User: The target is an anti-sigma factor antagonist from Cyanobacteriota: MEFRNFNQPIVLQPHNCLDSQAGSLLQKQLAEIVPDRHKLWVIDMAAVDFIDSSGICALVGGLNAARHRGCRLVICNLSATVRLIFEITQLDQLFEIFDSFEQVISTETPALVA

The starting design is a 72-residue minibinder: PRKTLLDVSEEKIREFFDKLLKRDAPKIRRRAREAEAAESPEERERLRRRYADEFFAEVREEYERFLEENAQ

A model of the two together, with the target as the first chain:
Amino acid sequence: MEFRNFNQPIVLQPHNCLDSQAGSLLQKQLAEIVPDRHKLWVIDMAAVDFIDSSGICALVGGLNAARHRGCRLVICNLSATVRLIFEITQLDQLFEIFDSFEQVISTETPALVA
Amino acid sequence: PRKTLLDVSEEKIREFFDKLLKRDAPKIRRRAREAEAAESPEERERLRRRYADEFFAEVREEYERFLEENAQ
């Protein structure tokens, strides 16, 4: 495939519980992103069934890191439990949240194609 | 300008939400199961929003105080 989209999204997929261990791994992976090549950071939560305080810390820290680097961080595929936690904790006011990865790409595809 | 979690240290975020989630996880899980059992996507979203609004109304002052005291 050709190199017509230099700013491809980078997708991270934590699993199970976004806890201290998973949160630390997520933050490490985000710290390793090359911002010139990946302006859109996607955290795909499809495999996550719960989040604790450490996971919340990791997500907020990730958002701060993205903003510092001029990158956009989005979240998709929240489970029912995690989505309710986001709404209760007001994380839904802080993050851009999409129902699916396809929805994220649909939003970006019109802007990138035009 | 309103203070947000972006203005709070990781340590303070962890302390606050550990307390809140430990206290309320059973209720949160139950409400999520109730909303997921709805017969349509529209009703599921409506129930989820209602449950979140009810829960936040219960903790609003605690959360707002937390931000005021810990956001830099």
């Amino acid at each position: 495939m050709e190199f017509r989209n230099f700013n491809q999204p980078i997708v991270l997929q934590p699993h199970n519980c976004l806890d201290s261990q998973a949160g630390s791994l997520l933050q490490k992976q985000l710290a390793e992103i090359v911002p010139d090549r990946h302006k859109l950071w996607v955290i795909d939560m499809a495999a996550v069934d719960f989040i604790d305080s450490s996971g919340i810390c990791a997500l907020v820290g990730g958002l701060n890191a993205a903003r510092h680097r001029g990158c956009r961080l989005v979240i998709c595929n929240l489970s029912a439990t995690v989505r309710l936690i986001f709404e209760i904790t007001q994380l839904d006011q802080l993050f851009e949240i999409f129902d699916s990865f396809e929805q994220v790409i649909s939003t970006e595809t019109p802007a990138l194609v035009a | 300008p309103r203070k947000t979690l972006l203005d709070v240290s990781e340590e303070k975020i962890r302390e606050f939400f550990d307390k809140l989630l430990k206290r309320d996880a059973p209720k949160i899980r139950r409400r999520a199961r109730e909303a997921e059992a709805a017969e349509s996507p529209e009703e599921r979203e409506r129930l989820r929003r209602r449950y979140a609004d009810e829960f936040f109304a219960e903790v609003r002052e605690e959360y707002e105080r937390f931000l005021e005291e810990n956001a830099q």

How does it sit on the target?

Advisor: The binder's opening loop rests Leu5 and Leu6 on a patch around target Val60, Leu63 and Leu94. Its first helix runs past target Cys57, Ser53 and Phe50 to Ala80, while its second lies along target Glu87, Ile88 and Gln90. All structures and binding effects here are computed rather than measured, and may be mistaken.

User: Explain what the first round, p.Ala25Glu/p.Ala32Gly, does to binding.

Advisor: In the binder's first helix, Ala25 grazes target Phe50 and Ala32 rests on target Thr81. The pair is predicted to enhance binding and becomes the running best. Glu25 packs against target Phe50, while Gly32 only skims the surface. Binder Glu36 gains a hydrogen bond to the target's Ala80 backbone, and binder Phe55 reaches target Leu84. Longer reach at 25 and less bulk at 32 may let the helix settle closer.

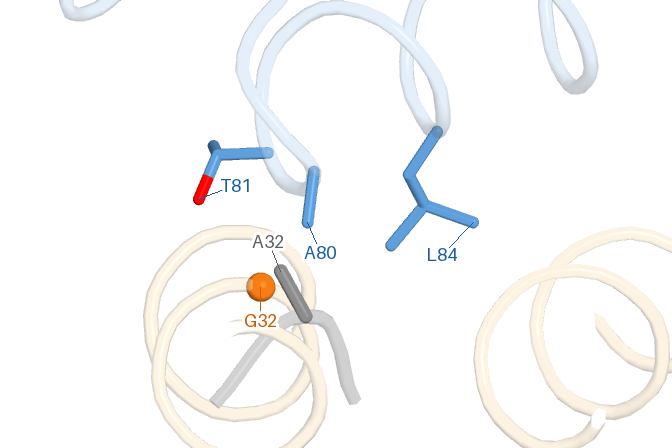
Binder p.Ala32Gly beside target Ala80, Thr81 and Leu84, with the old side chain gray, the new one orange and target residues blue. These views use one predicted model apiece and draw its polar contacts as dashes; a bond that most other predictions lack is treated as absent in the text.

User: Could p.Glu10Asp/p.Tyr63Phe boost binding?

Advisor: Glu10, in the first helix, touches target Cys57, and Tyr63, in the second, touches target Gln90. No, the pair is predicted to reduce binding here and is dropped. Both replacements keep those partners, but binder Arg44 loses target Ala80 and binder Phe55 loses target Leu84. The local contacts don't explain the decline.

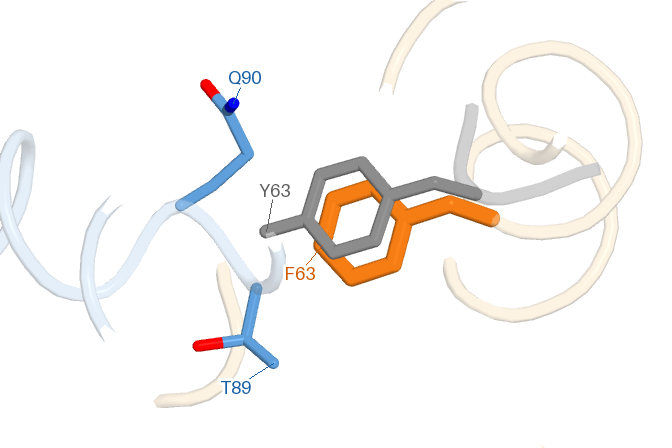
Binder p.Tyr63Phe beside target Thr89 and Gln90.

User: Does p.Arg14Ala/p.Glu25Asp help or hurt?

Advisor: First-helix Arg14 hydrogen-bonds to target Ser54 and lies against Cys57, while binder Glu25 meets target Phe50. The change hurts predicted binding, so the running best stands. Ala14 only brushes target Ser53, and Asp25 hardly reaches target Phe50. Both side chains are probably too short to maintain the old contacts.

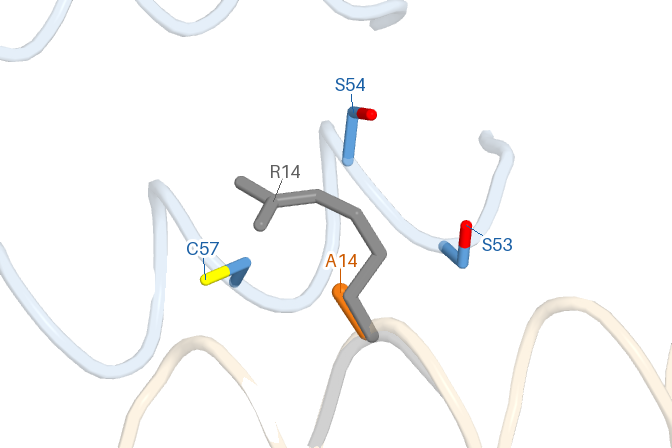
Binder p.Arg14Ala with target Ser53, Ser54 and Cys57.

User: With p.Leu21Arg/p.Glu36Arg, would the complex be more or less stable?

Advisor: Along the first helix, Leu21 rests on target Asp52, and Glu36 touches target Ala80 and bonds to its backbone. The complex is predicted to be far less stable, and the pair is discarded. No reliable binding arrangement emerges, so the new contacts are unknown. A long, positive side chain may fit poorly at either site.

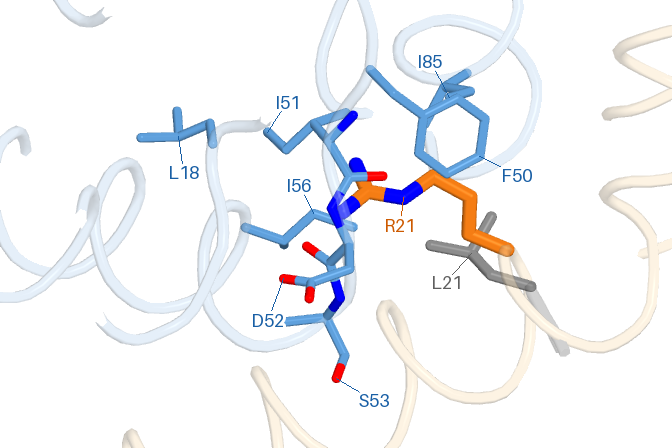
Binder p.Leu21Arg, overlaid on the earlier design's pose, near target Phe50, Asp52 and Ile85.

User: Briefly: p.Glu25Thr/p.Glu36Leu and binding?

Advisor: These glutamates meet target Phe50 and Ala80, respectively. Replacing them greatly impairs predicted binding, so both stay. Thr25 scarcely reaches target Phe50, and Leu36 touches target Ala80 without the hydrogen bond. Binder Arg44 and Phe55 also lose contacts. Loosening two points along one helix may account for the large drop.

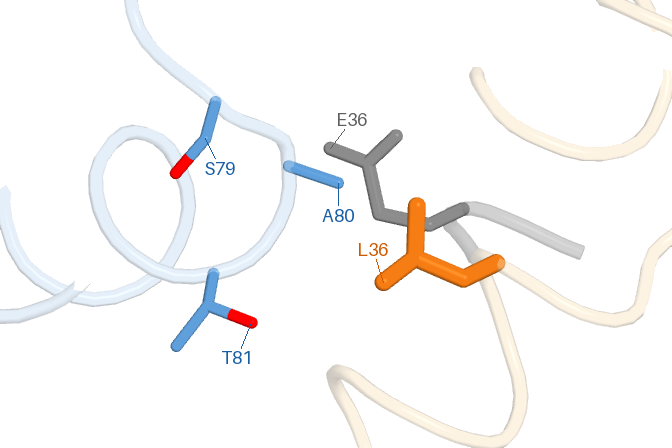
Binder p.Glu36Leu near target Ser79, Ala80 and Thr81.

User: Would p.Arg31Tyr/p.Phe55Glu make a stronger or a weaker candidate?

Advisor: First-helix Arg31 only grazes target Leu84, whereas second-helix Phe55 packs against target Leu84 and Ile88. Stronger, the prediction suggests, and this becomes the running best. Tyr31 lies on target Ala80 and Leu84, while Glu55 has no lasting partner. Binder Leu5 and Phe17 gain target Leu91, and binder Asp18 bonds to target Ser53, though some other hydrophobic contacts lapse. The new ring plausibly takes over covering target Leu84, but neither mutation is tested alone.

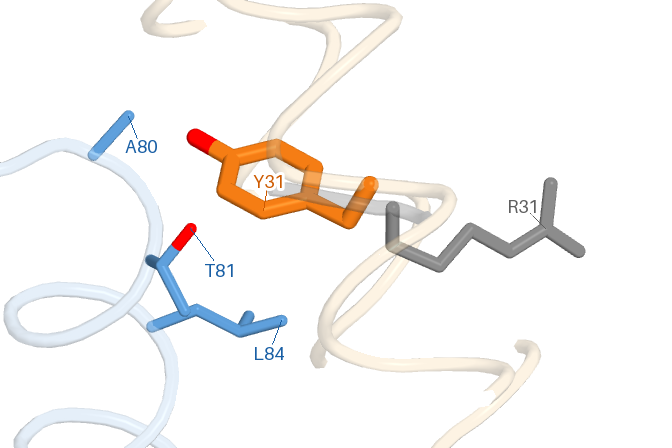
Binder p.Arg31Tyr with target Ala80, Thr81 and Leu84.

User: Explain what p.Leu5Phe/p.Phe56Ala does to binding.

Advisor: Loop residue Leu5 touches target Val60 and Leu91, and second-helix Phe56 covers target Leu84 and Ile88. The pair impairs modelled binding and is set aside. Phe5 shifts to target Thr89 and Leu91, Ala56 retains only target Ile88, and binder Tyr63 loses its bond to the target's Thr89 backbone. Alanine probably leaves hydrophobic surface uncovered, and the bulkier loop may also disturb the fit.

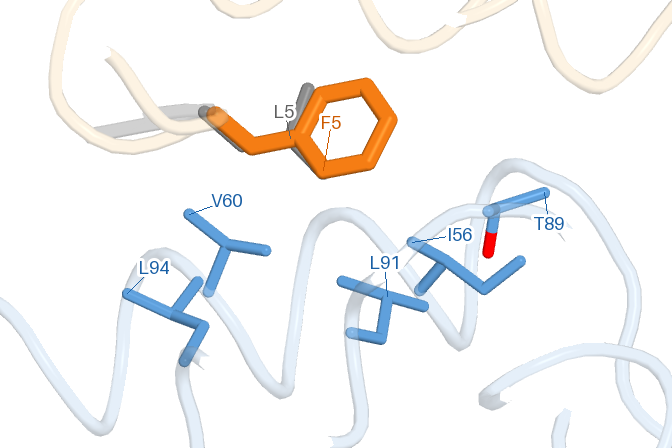
Binder p.Leu5Phe among target Val60, Thr89, Leu91 and Leu94.

User: Could p.Glu10Asp/p.Tyr63Phe boost binding on the current running best?

Advisor: Glu10 still touches target Cys57, while Tyr63 now meets target Thr89 and Gln90 and bonds to the Thr89 backbone. Yes, this time the pair is predicted to boost binding, and it is carried forward. Asp10 and Phe63 keep the packing, without that hydrogen bond. Binder Arg14 gains target Ser53, and binder Tyr51 gains target Leu84. Since the same pair fares worse in round two, its effect seems to depend on how Tyr31 and Glu55 seat the binder.

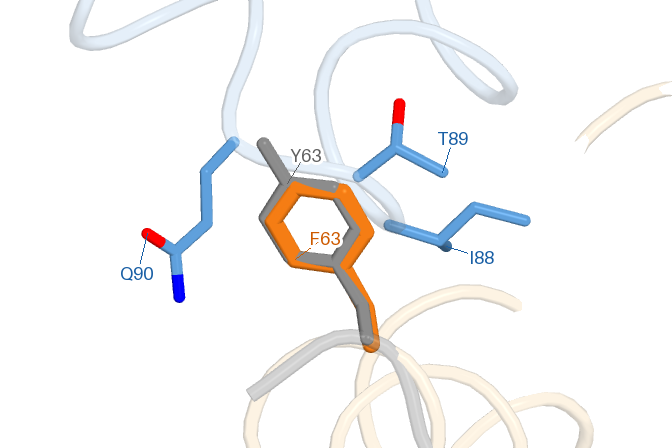
Binder p.Tyr63Phe beside target Ile88, Thr89 and Gln90.

User: Does p.Arg48Lys/p.Ala52Leu help or hurt?

Advisor: In the second helix, Arg48 forms a salt bridge with target Glu87 near the like-charged target Arg83, and Ala52 touches that same glutamate. Neither: predicted binding is about level, and the running best stays. Lys48 preserves the bridge, and Leu52 reaches target Leu84, Glu87 and Ile88. Binder Tyr51 loses target Leu84, however, so the gains may be offset.

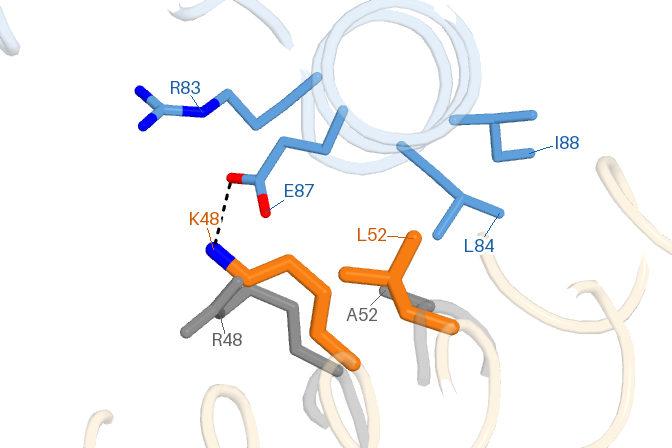
Binder p.Arg48Lys/p.Ala52Leu with target Arg83, Leu84, Glu87 and Ile88.

User: If p.Arg14Gly/p.Phe63Tyr went in, would the complex be more or less stable?

Advisor: Arg14 spans target Ser53, Ser54 and Cys57, and Phe63 rests on target Thr89 and Gln90. Less stable, by prediction, so neither mutation is kept. Tyr63 regains its bond to the target's Thr89 backbone, but Gly14 makes only faint contact, and binder Asp10, Leu21 and Tyr51 lose packing. Glycine removes arginine's reach and may also loosen the helix.

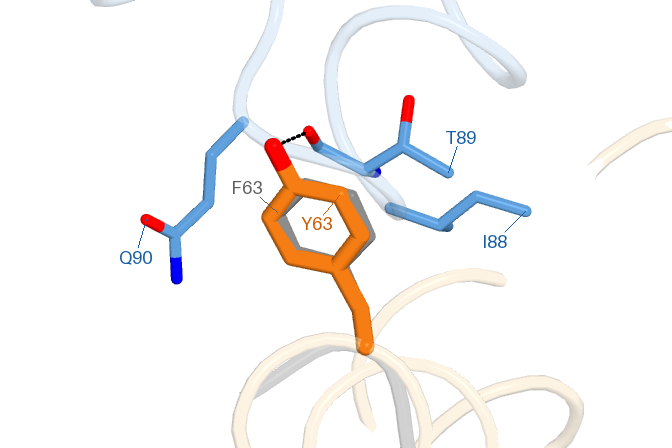
Binder p.Phe63Tyr near target Ile88, Thr89 and Gln90.

User: Briefly: p.Leu21Val/p.Arg48Lys and binding?

Advisor: Leu21 touches target Phe50 and Asp52, and Arg48 pairs with target Glu87. Essentially no effect is predicted, and the pair is not adopted. Val21 keeps target Phe50. Lys48 hardly engages, but binder Arg49 picks up the salt bridge, which may compensate.

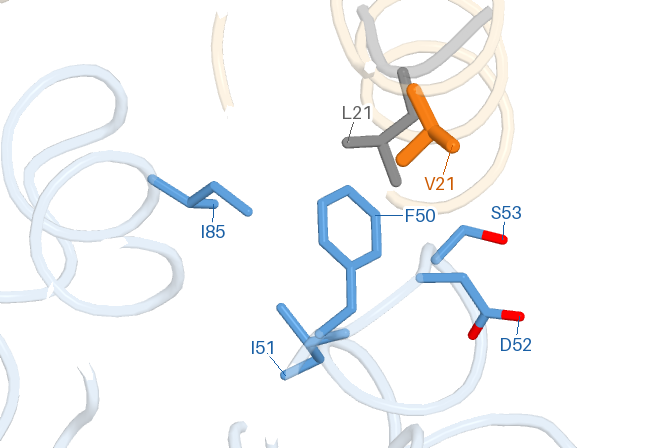
Binder p.Leu21Val beside target Phe50, Asp52 and Ile85.

User: Would the p.Asp10Asn/p.Glu25Trp variant be stronger or weaker?

Advisor: Asp10 sits on target Cys57, and Glu25 on target Phe50. Neither; its computed binding seems equivalent, leaving the running best unchanged. Both replacements keep their partners, but binder Leu21 and Arg29 lose target Phe50. Tryptophan may simply displace its neighbours' packing, and negative charge appears dispensable at these two positions.

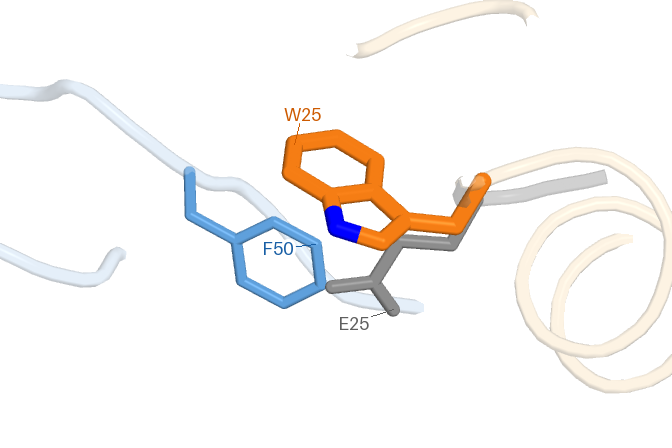
Binder p.Glu25Trp with target Phe50.

User: Explain what p.Arg14Gln/p.Val59Ile does to binding.

Advisor: Arg14 both packs against and hydrogen-bonds to target Ser54, and second-helix Val59 touches target Ile88. The pair is expected to impair binding and is dropped. Gln14 keeps the bond and touches target Ser53 and Cys57, but no longer packs against Ser54. Ile59 stays on target Ile88, while binder Glu64 loses its bond to target Gln90. Thinner packing at 14 or crowding at 59 could be responsible.

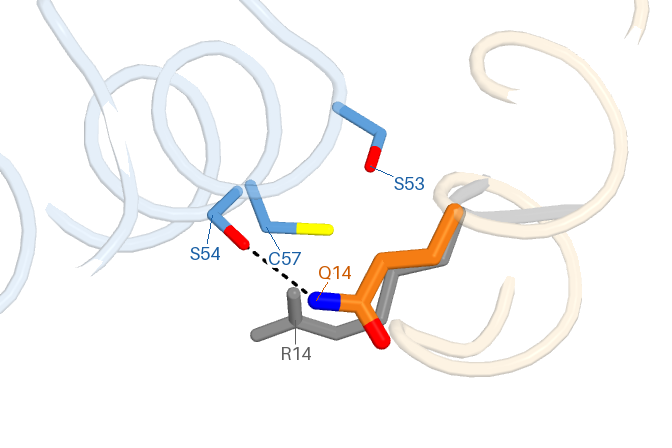
Binder p.Arg14Gln near target Ser53, Ser54 and Cys57.

User: Could p.Phe56Leu/p.Phe63Gln boost binding?

Advisor: Phe56 covers target Leu84 and Ile88, and Phe63 covers target Thr89 and Gln90. No, weaker binding is predicted, so both rings stay. Leu56 keeps its partners. Gln63 bonds to the target's Thr89 backbone but leaves Gln90, and binder Arg60 loses target Ile88. The hydrogen bond apparently cannot make up for the broad aromatic surfaces removed.

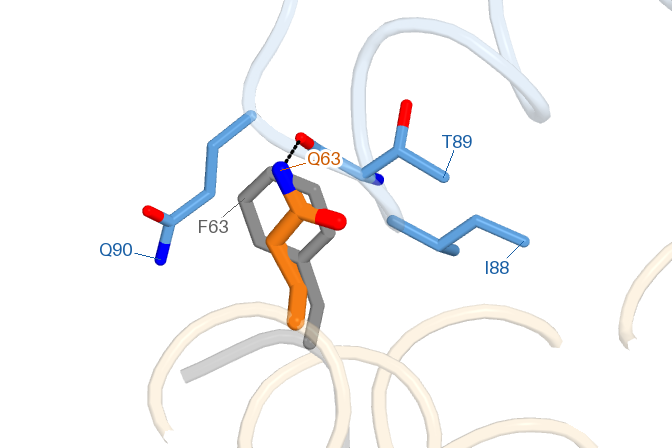
Binder p.Phe63Gln with target Ile88, Thr89 and Gln90.

User: Does p.Phe17Asp/p.Arg29Trp help or hurt?

Advisor: In the first helix, Phe17 nestles among target Ser53, Ile56, Thr89 and Leu91, and Arg29 touches target Phe50. It hurts predicted binding severely and is discarded. Asp17 hydrogen-bonds to target Ser53 but abandons the other partners, while Trp29 lies on target Asp49 and Phe50. The likeliest cost is swapping a ring for a short, charged group in a largely nonpolar site.

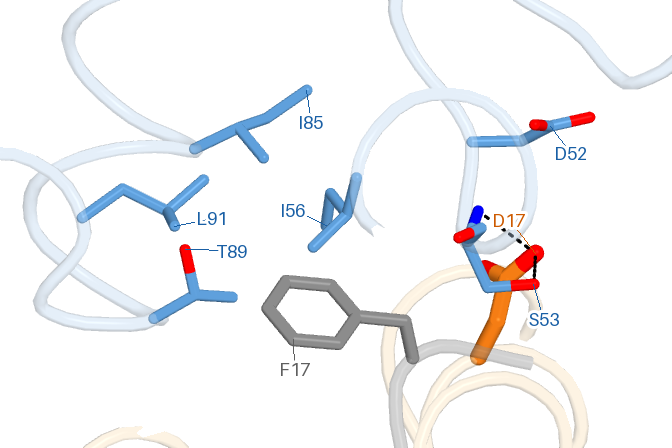
Binder p.Phe17Asp among target Ser53, Ile56, Thr89 and Leu91.

User: Would p.Arg48Glu/p.Phe63Met make the complex more or less stable?

Advisor: Arg48 pairs with target Glu87 beside target Arg83, and Phe63 meets target Thr89 and Gln90. Less stable, as modelled, so the running best holds. Glu48 bridges to target Arg83 but now sits near the like-charged Glu87. Met63 keeps only target Thr89, and binder Phe17 and Tyr31 lose packing. The reversal seems to trade one repulsion for another, so the lost packing may matter more.

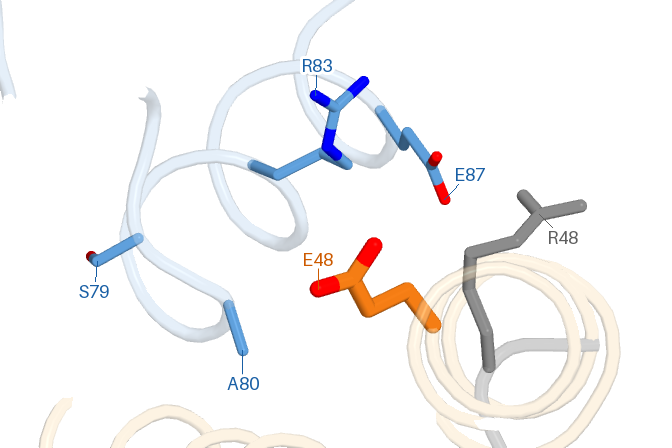
Binder p.Arg48Glu beside target Ala80, Arg83 and Glu87.

User: Briefly: p.Glu25Val/p.Phe63Thr and binding?

Advisor: Glu25 lies on target Phe50, and Phe63 on target Thr89 and Gln90. The pair impairs predicted binding and is not kept. Val25 and Thr63 retain those partners, so local contacts offer little explanation. The binder's loop gains contacts through Arg2 but loses some at Thr4, Leu5 and Leu6. Both new side chains branch close to the backbone, which may suit the helices poorly.

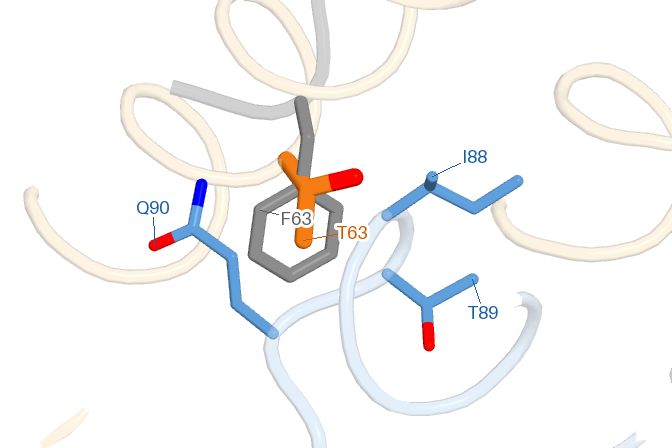
Binder p.Phe63Thr near target Ile88, Thr89 and Gln90.

User: Which design is best overall?

Advisor: The design from round eight, carrying p.Glu10Asp/p.Ala25Glu/p.Arg31Tyr/p.Ala32Gly/p.Phe55Glu/p.Tyr63Phe. It is predicted to bind far better than the start, with a confidently modelled interface.

Its sequence is: PRKTLLDVSDEKIREFFDKLLKRDEPKIRRYGREAEAAESPEERERLRRRYADEEFAEVREEFERFLEENAQ

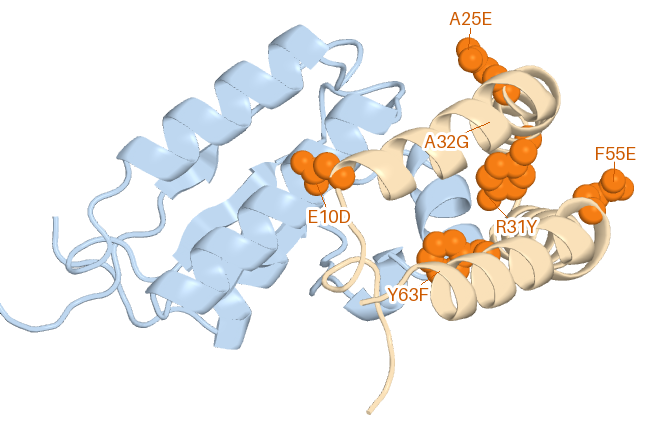
The whole final complex, with the target pale blue, the binder pale orange and side chains that differ from the start as orange spheres.

User: What does this target want from a binder?

Advisor: The predictions favor aromatic cover for its nonpolar surfaces: binder Phe17 against target Ile56 and Leu91, Tyr31 on target Ala80 and Leu84, and Phe56 on target Leu84 and Ile88. They also favor a ring at binder position 63, beside target Thr89 and Gln90, with the choice of phenylalanine or tyrosine apparently depending on the rest of the design. The binder's loop leucines add further hydrophobic packing.

Elsewhere, reach seems to matter. Binder Arg14 supplies both packing and a hydrogen bond at target Ser54, and glutamate or tryptophan at binder position 25 reaches target Phe50. The binder appears to tolerate asparagine at 10, valine at 21, leucine at 52 and lysine at 48, with a positive side chain remaining near target Glu87.

Because the mutations come in pairs, individual preferences are inferences. With that limit, the predictions argue against shortening binder position 14, putting small side chains at 25 or 56, introducing charge at 17 or 21, replacing Glu36 with leucine or arginine, and giving up the ring at 63.